# A minibinder against a bacterial alpha/beta fold hydrolase

The target was a bacterial alpha/beta fold hydrolase, possibly one domain of a larger protein. Its site comprised an open strand edge and hydrophobic patches on neighbouring helices and strands.

Target sequence: MNSYWLAKTFHSSYGYVRYGICGEGPPLVLVHGTPWSSFNWRHLIPGLSEWFTVYYYDLVGYGKSEKATGDVSLGIQHHVLHELLEEWRINEPVVVGHDFGGTTALRTHLLLDVPYRKLVLIDPVALAPWGSSFFGYSDFMVEKGL

Starting binder, 66 residues: MKRILEVFVFKRIGRRIYPSILTIIQEDGRTTVTATTELIAELDDDSDSLTDEEILKNIKWAVIEN

Predicted starting complex, target first:
């Protein structure tokens, strides 16, 4: 069915992860931002599922996934995404990241050499080590109201 | 080795959506990023966040139409 439901669990190296899959087609992965959860994608999933097999999950420390404190969301999330992509056995997905989920997707690609078909970032946030240099253009645009 | 990734960045600033297409090139241990900004749409309200409909439209544009 093409609706939001976290029906599955994956036990990552950093804790269990609740996730869902729906639709048929090329793989597309949704990565939510902080402090939210994959629930924020609930209204998009039906539409996306008409063209894609949509994979969505709650970051460790958020939503229905294992709760952790502090820096878990900053330091390990790209490792969790990498493990999920291997678990799902998908190659070169389209990845859509919102806020910190965008940072997670970028770190997975840049630090772990994971290829994507395309990367879409929605209101991404800047975090080290790429915060100032990589997102400088985006920060400039926001600061100037453009 | 040379790796190229197109990144579609969508930010809402006031009543306008500002897309950027970034090309990330990784070659010989270096990372190069280039960017372009285009206006896609003007919104009817003052919200600082994209609606679900706008997000879906932008995802379709970035992935299906480009």
């Amino acid at each position: 069915m093409n609706s939001y439901w976290l029906a599955k669990t994956f036990h990552s190296s950093y804790g269990y992860v609740r996730y869902g899959i729906c639709g048929e087609g090329p793989p597309l992965v949704l990565v939510h931002g902080t402090p939210w959860s994959s629930f924020n994608w609930r209204h998009l999933i039906p539409g996306l599922s008409e063209w894609f097999t949509v994979y969505y999950y709650d970051l460790v420390g958020y939503g229905k996934s294992e709760k952790a404190t502090g820096d878990v969301s900053l330091g390990i999330q790209h490792h969790v995404l990498h493990e999920l992509l291997e678990e799902w056995r998908i190659n070169e997905p389209v990845v859509v990241g919102h806020d910190f989920g965008g940072t997670t997707a970028l770190r997975t690609h840049l630090l772990l050499d994971v290829p994507y078909r395309k990367l879409v970032l929605i209101d991404p946030v800047a975090l080290a080590p790429w915060g100032s240099s990589f997102f400088g253009y985006s920060d400039f645009m926001v600061e100037k109201g453009l | 080795m040379k790796r190229i990734l197109e990144v579609f960045v969508f930010k809402r600033i006031g009543r306008r959506i500002y897309p950027s297409i970034l090309t990330i090139i990784q070659e010989d241990g270096r990372t190069t990023v280039t960017a372009t900004t285009e206006l896609i749409a003007e919104l009817d309200d003052d919200s600082d966040s994209l609606t679900d409909e706008e997000i879906l439209k932008n995802i379709k544009w970035a992935v299906i139409e480009n």

All structures and outcomes here were computed, so they are plausible predictions that no experiment has verified.

The binder's first strand paired with the target's backbone at Leu119, Leu121 and Asp123, while its helix lay across the target's surface from His43 to Phe52. Each variant was built on, and compared with, the best design so far, called the template.

## The helix and the sheet

When the binder's Ile64 was mutated to Leu, predicted binding stayed where it was. Ile64, near the helix's end, rested against the target's Trp51, and Leu also reached Phe52. Either aliphatic side chain seemed to suit this aromatic patch, and the mutation was not kept.

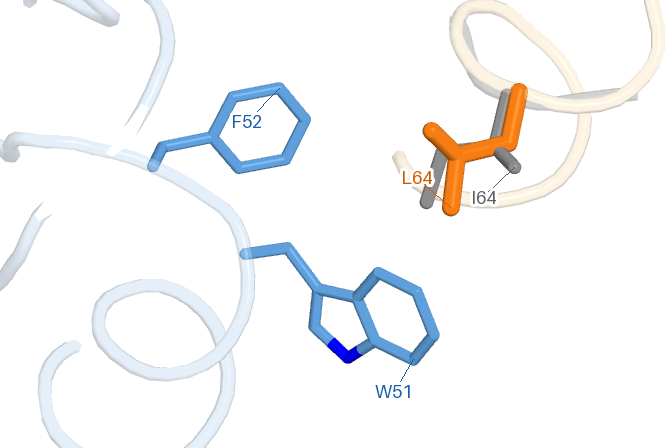
Ile64 to Leu beside Trp51 and Phe52, with the old side chain gray, the new one orange and target residues blue. Dashes in these pictures mark polar contacts in a single prediction; the text follows the consensus of the predictions, so the two can differ.

For the variant combining Val9 to Leu and Val63 to Ala, computed binding strength shrank. Val9, in the first strand, had fitted against the target's Leu121 and Pro124, and helical Val63 against Phe52 and Val94. The variant could not be placed reliably. Leu may have fitted poorly, or Ala may have left a hydrophobic gap.

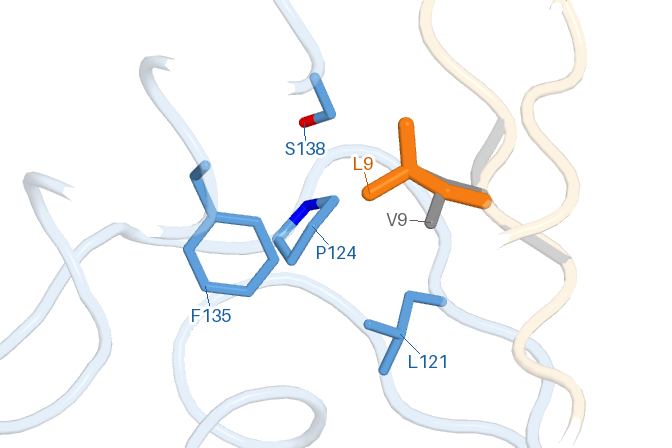
Val9 to Leu near the target's Leu121, Pro124, Phe135 and Ser138.

The Thr31 to Ile variant was expected to bind on par with the template. Thr31, in the third strand, had no lasting target contact, and Ile only grazed the target's Leu110, probably burying too little surface to matter.

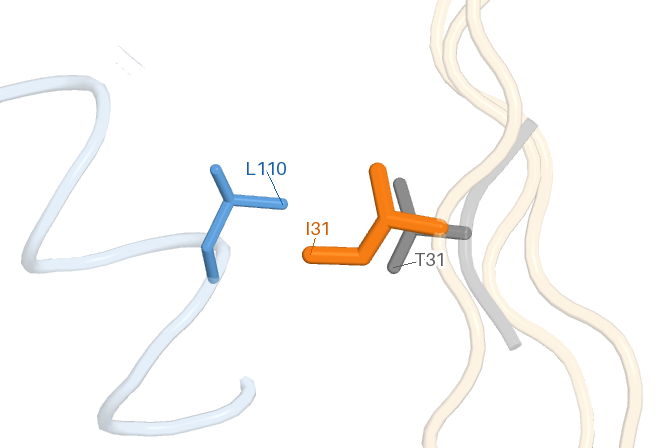
Thr31 to Ile near the target's Leu110.

The variant with Gln26 to Asp and Leu56 to His was predicted to bind less avidly than the template. Gln26, in the second strand, had leaned on the target's Leu110, and helical Leu56 had covered Gly47 and Leu48. No dependable binding arrangement emerged. Both mutations put more polar groups against nonpolar surface, so either could have been responsible.

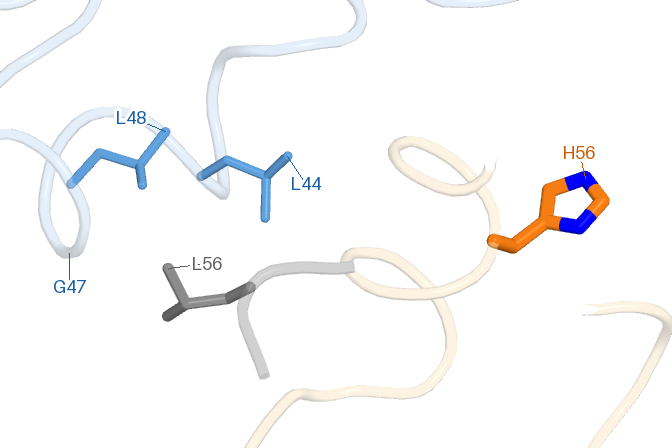
Leu56 to His, laid onto the earlier design's pose, with the target's Leu44, Gly47 and Leu48.

Judged against the template, the Lys11 to Arg variant's modelled hold was neither firmer nor looser. This first-strand residue traded contact with the target's Val142 for contact with Pro124. Both side chains are long and positive, which may explain the even exchange.

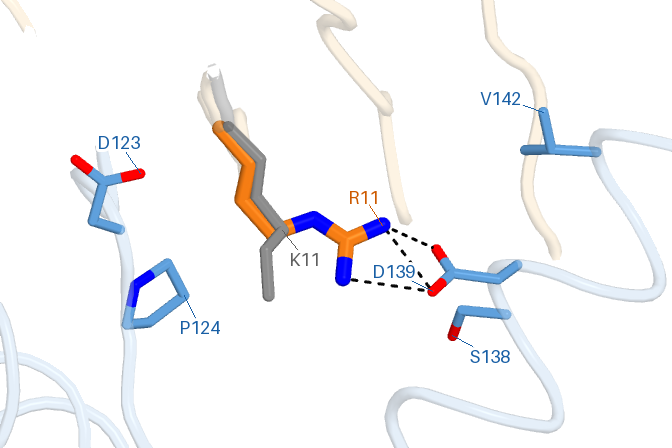
Lys11 to Arg near the target's Asp123, Pro124, Ser138, Asp139 and Val142.

Of the template and the Ser20 to Gly variant, the better predicted binder was the template. Ser20 had no steady target contact, yet the variant's position on the target became uncertain. Lost contacts could not explain this, but flexible glycine may have destabilised the binder's second strand.

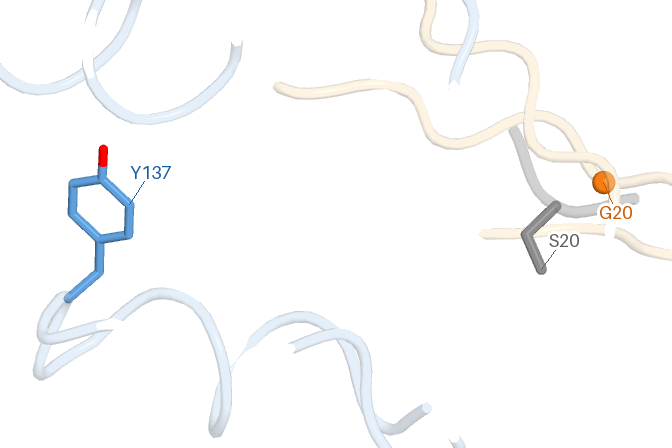
Ser20 to Gly near the target's Tyr137.

## Around the paired strands

When Leu50 was mutated to Met, predicted binding got better. In the loop before the helix, Leu50 had brushed the target's Ile122, and Met lightly touched both Ile122 and Asp123. Elsewhere, the binder's Leu22 and Val33 lost contact with the target's Phe134. Flexible Met may have settled more comfortably beside the strand, though such faint contacts hardly explained the gain. This variant became the template.

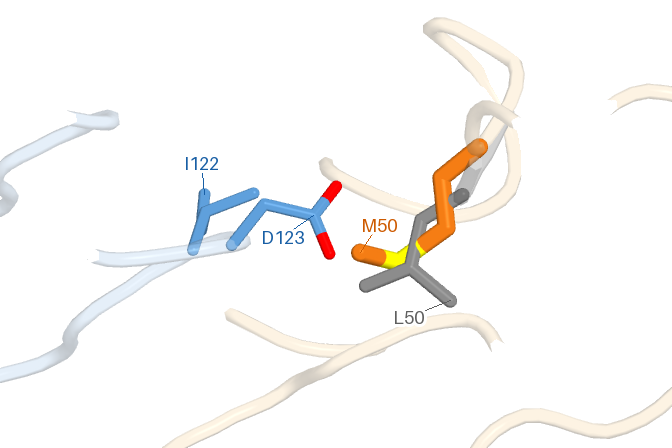
Leu50 to Met beside the target's Ile122 and Asp123.

For the variant with Val9 to Ile and Phe10 to Trp, computed binding strength shrank sharply. Val9 had sat against the target's Leu121 and Pro124, while Phe10 lay on Val120 and formed backbone hydrogen bonds with Leu121 and Asp123. The variant had no reliable placement. Added bulk at either position may have kept the strands from pairing.

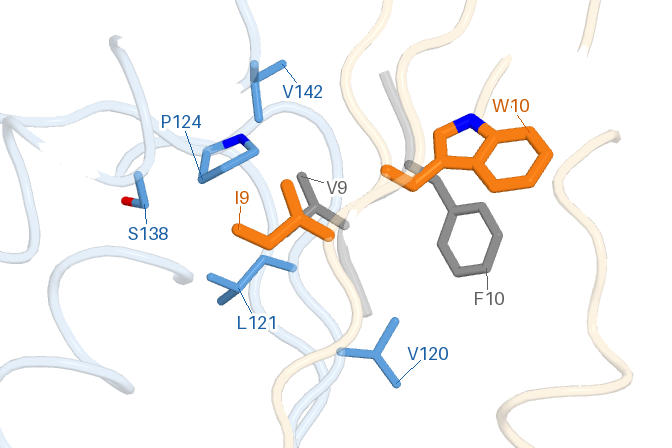
Val9 to Ile and Phe10 to Trp near the target's Val120, Leu121, Pro124, Ser138 and Val142.

The variant with Phe8 to Asp and Asp52 to Glu was expected to bind far more weakly than the template. Phe8 had rested on the target's Lys118, its backbone bonded to Leu119 and Leu121, while helical Asp52 met His43 and Leu44. How the variant sat was unresolved. Asp lacks the aromatic surface and favours strands poorly, making it a plausible cause, but the longer Glu52 could not be excluded.

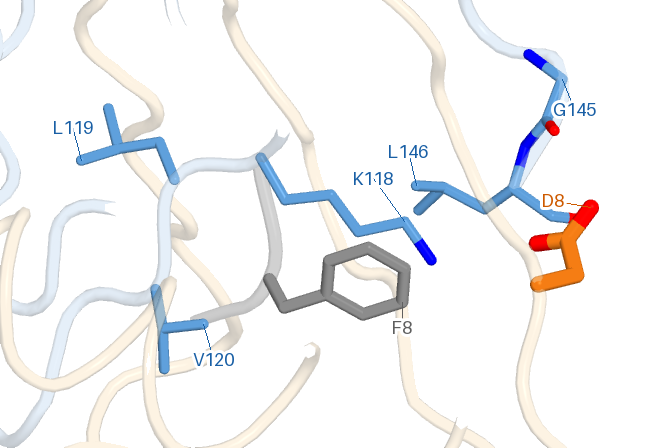
Phe8 to Asp, laid onto the earlier design's pose, with the target's Lys118, Leu119, Val120, Gly145 and Leu146.

## The aromatic patch and the loops

The variant with Pro19 to Arg and Ile64 to Leu was predicted to bind far more avidly than the template. Leu64 again added the target's Phe52 to the Trp51 contact, whereas neither Pro nor Arg at second-strand position 19 steadily touched the target. Leu64 alone had made no clear difference in the starting design, which pointed to Arg19 or the combination. Replacing proline restores a backbone hydrogen-bond donor and may have steadied the sheet, although Arg19 was never tried alone. Both mutations joined Met50 in the template.

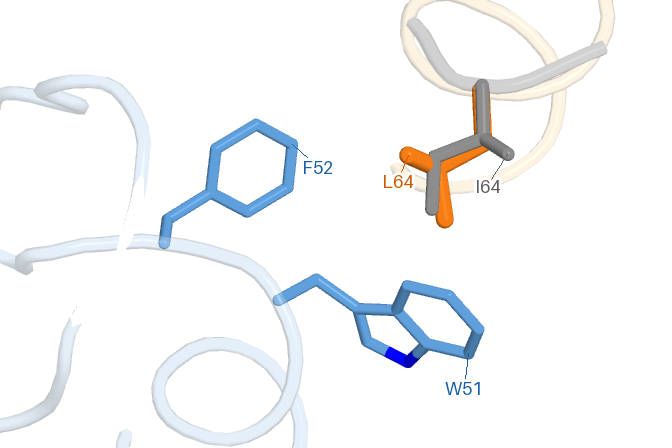
Ile64 to Leu beside the target's Trp51 and Phe52.

Judged against this template, the Asp28 to Gly variant's modelled hold was unchanged. Neither residue engaged the target, and this loop between strands apparently accommodated glycine.

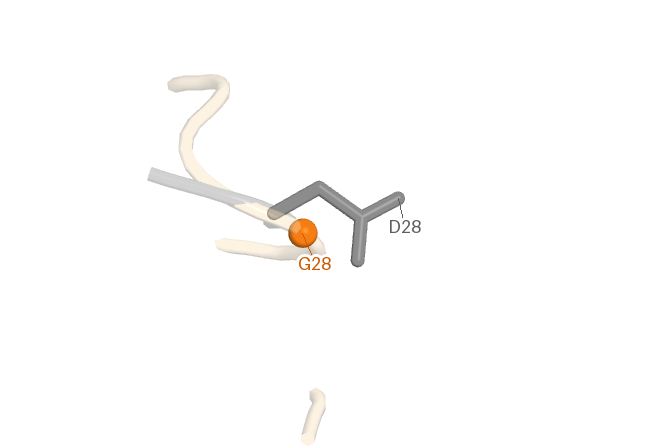
Asp28 to Gly, with no target residue close enough to be drawn.

Of the template and the variant with Ile13 to Met and Met50 to Leu, the template was by far the better predicted binder. First-strand Met13 grazed the target's Asp123, where Ile13 no longer had a steady contact, and Leu50 lost Met's light touch on Ile122 and Asp123. The binder shifted, separating its Leu5 from the target's Tyr116 and its Ile55 from Ile122. Its Glu6 gained a salt bridge with Lys118, and its Arg12 met Ile122 and hydrogen-bonded to His98, evidently without compensating. The result fitted the earlier preference for Met50, though Met13 may have contributed.

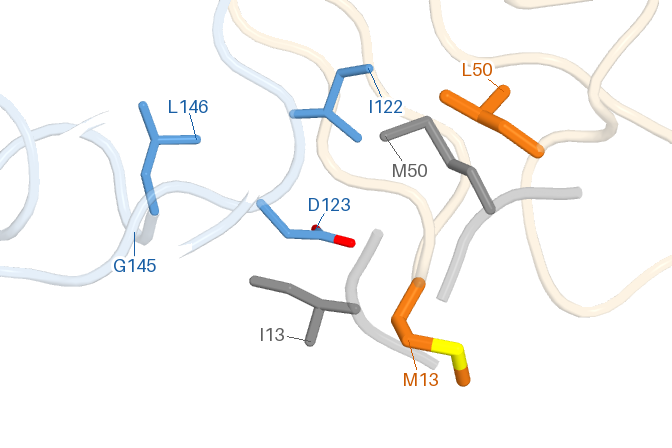
Ile13 to Met and Met50 to Leu near the target's Ile122, Asp123, Gly145 and Leu146.

When Ser49 was mutated to Glu, predicted binding stayed level. Both loop residues only skimmed the target's Asp123, so the added negative charge could presumably stay in solvent.

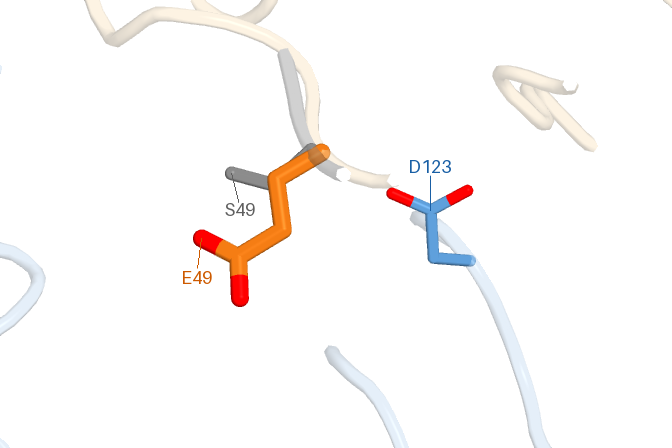
Ser49 to Glu near the target's Asp123.

## Hydrophobic contacts and their margins

For the variant with Val9 to Ile and Ile55 to Tyr, computed binding strength fell steeply. Ile9 retained Val's contacts with the target's Leu121 and Pro124. In the helix, Ile55 had bridged the target's Leu44 and Ile122, but Tyr reached only Ile122, perhaps because its ring fitted poorly between them. Every variant enlarging Val9 had also fared worse, always with a second mutation, so the cause remained open.

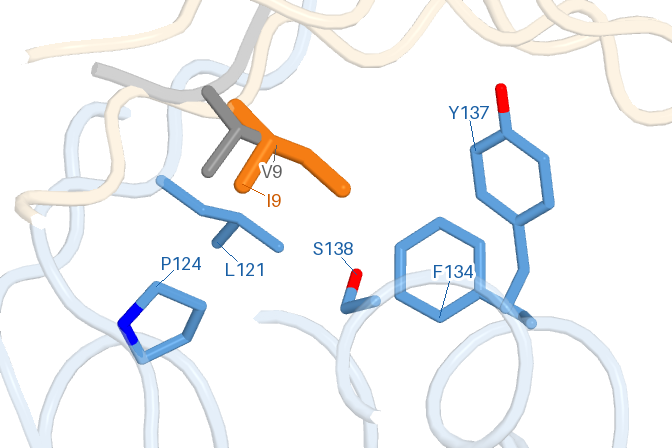
Val9 to Ile near the target's Leu121, Pro124, Phe134, Tyr137 and Ser138.

The variant with Thr31 to Ile and Glu42 to Val was expected to match the template in binding. Ile31 again just reached the target's Leu110, and position 42, also in the third strand, had no stable contact as either residue. The extra hydrophobic surface apparently went largely unused.

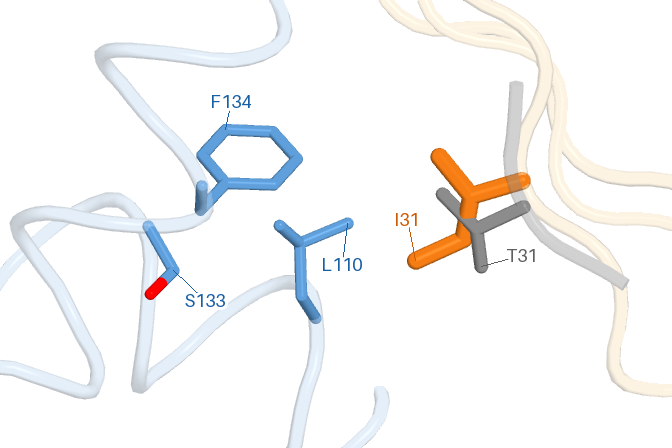
Thr31 to Ile near the target's Leu110, Ser133 and Phe134.

The variant with Thr37 to Ile and Asn66 to Tyr was predicted to bind about as well as the template. Third-strand Ile37 gave up Thr's faint contact with the target's Leu146, while terminal Tyr66 brushed Lys118 as Asn had. Both positions seemed peripheral.

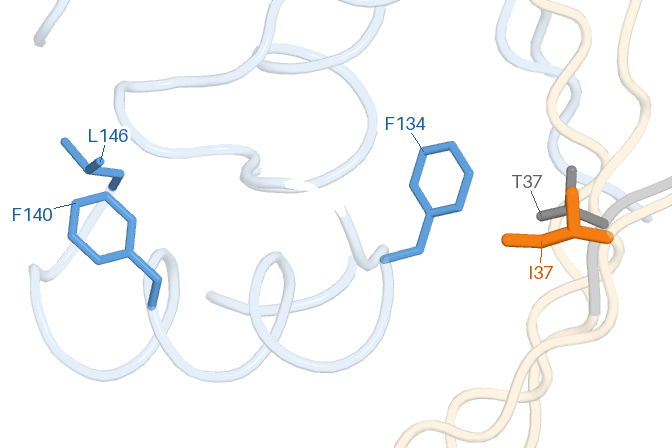
Thr37 to Ile near the target's Phe134, Phe140 and Leu146.

Judged against the template, the Ile24 to Leu variant's modelled hold was much the same. Ile24, in the second strand, had lightly touched the target's Leu106 and Leu110, whereas Leu settled against Phe134. One hydrophobic contact seemed to substitute for the others.

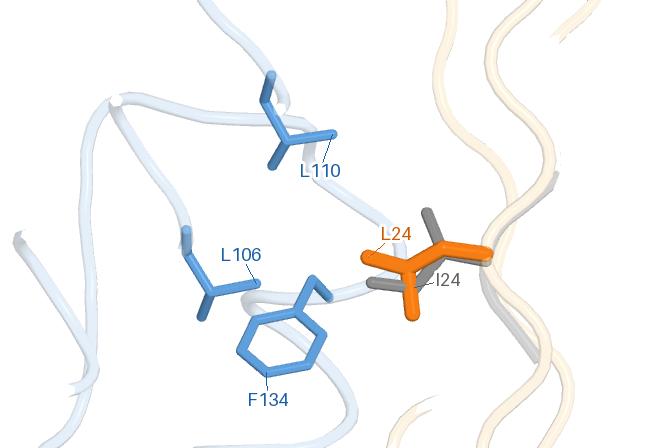
Ile24 to Leu near the target's Leu106, Leu110 and Phe134.

## The interface as a whole

The best design carried Pro19 to Arg, Leu50 to Met and Ile64 to Leu. It was predicted to bind far better than the starting binder, with a confidently modelled interface.

Final sequence: MKRILEVFVFKRIGRRIYRSILTIIQEDGRTTVTATTELIAELDDDSDSMTDEEILKNIKWAVLEN

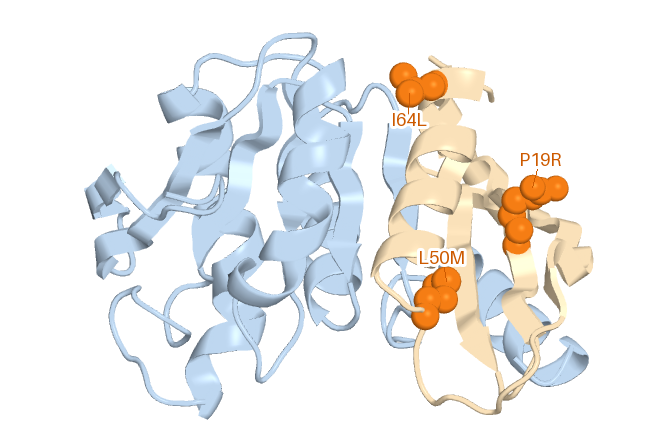
The final complex, with the target pale blue, the binder pale orange and side chains that differ from the start as orange spheres.

The predictions favoured a binder strand paired with the target's Leu119 to Asp123. Along it, aliphatic Leu5, Val7 and Val9 covered the target's Tyr116, Leu119, Leu121 and Pro124, aromatic Phe8 and Phe10 lay on Lys118, Val120 and Ile122, and Arg3 formed a salt bridge with Asp113. In the binder's helix, they favoured aliphatic side chains at 55, 56, 59, 63 and 64, facing the target's Leu44, Leu48, Trp51, Phe52, Val94 and Val96. Met was preferred at binder position 50, and Arg19 together with Leu64.

The changes to avoid, mostly inferred from paired mutations, were extra bulk at binder positions 9, 10 and 55, polar groups at 8 and 56, a smaller side chain at 63, and glycine at 20. Added hydrophobic surface at the margins brought no clear predicted gain.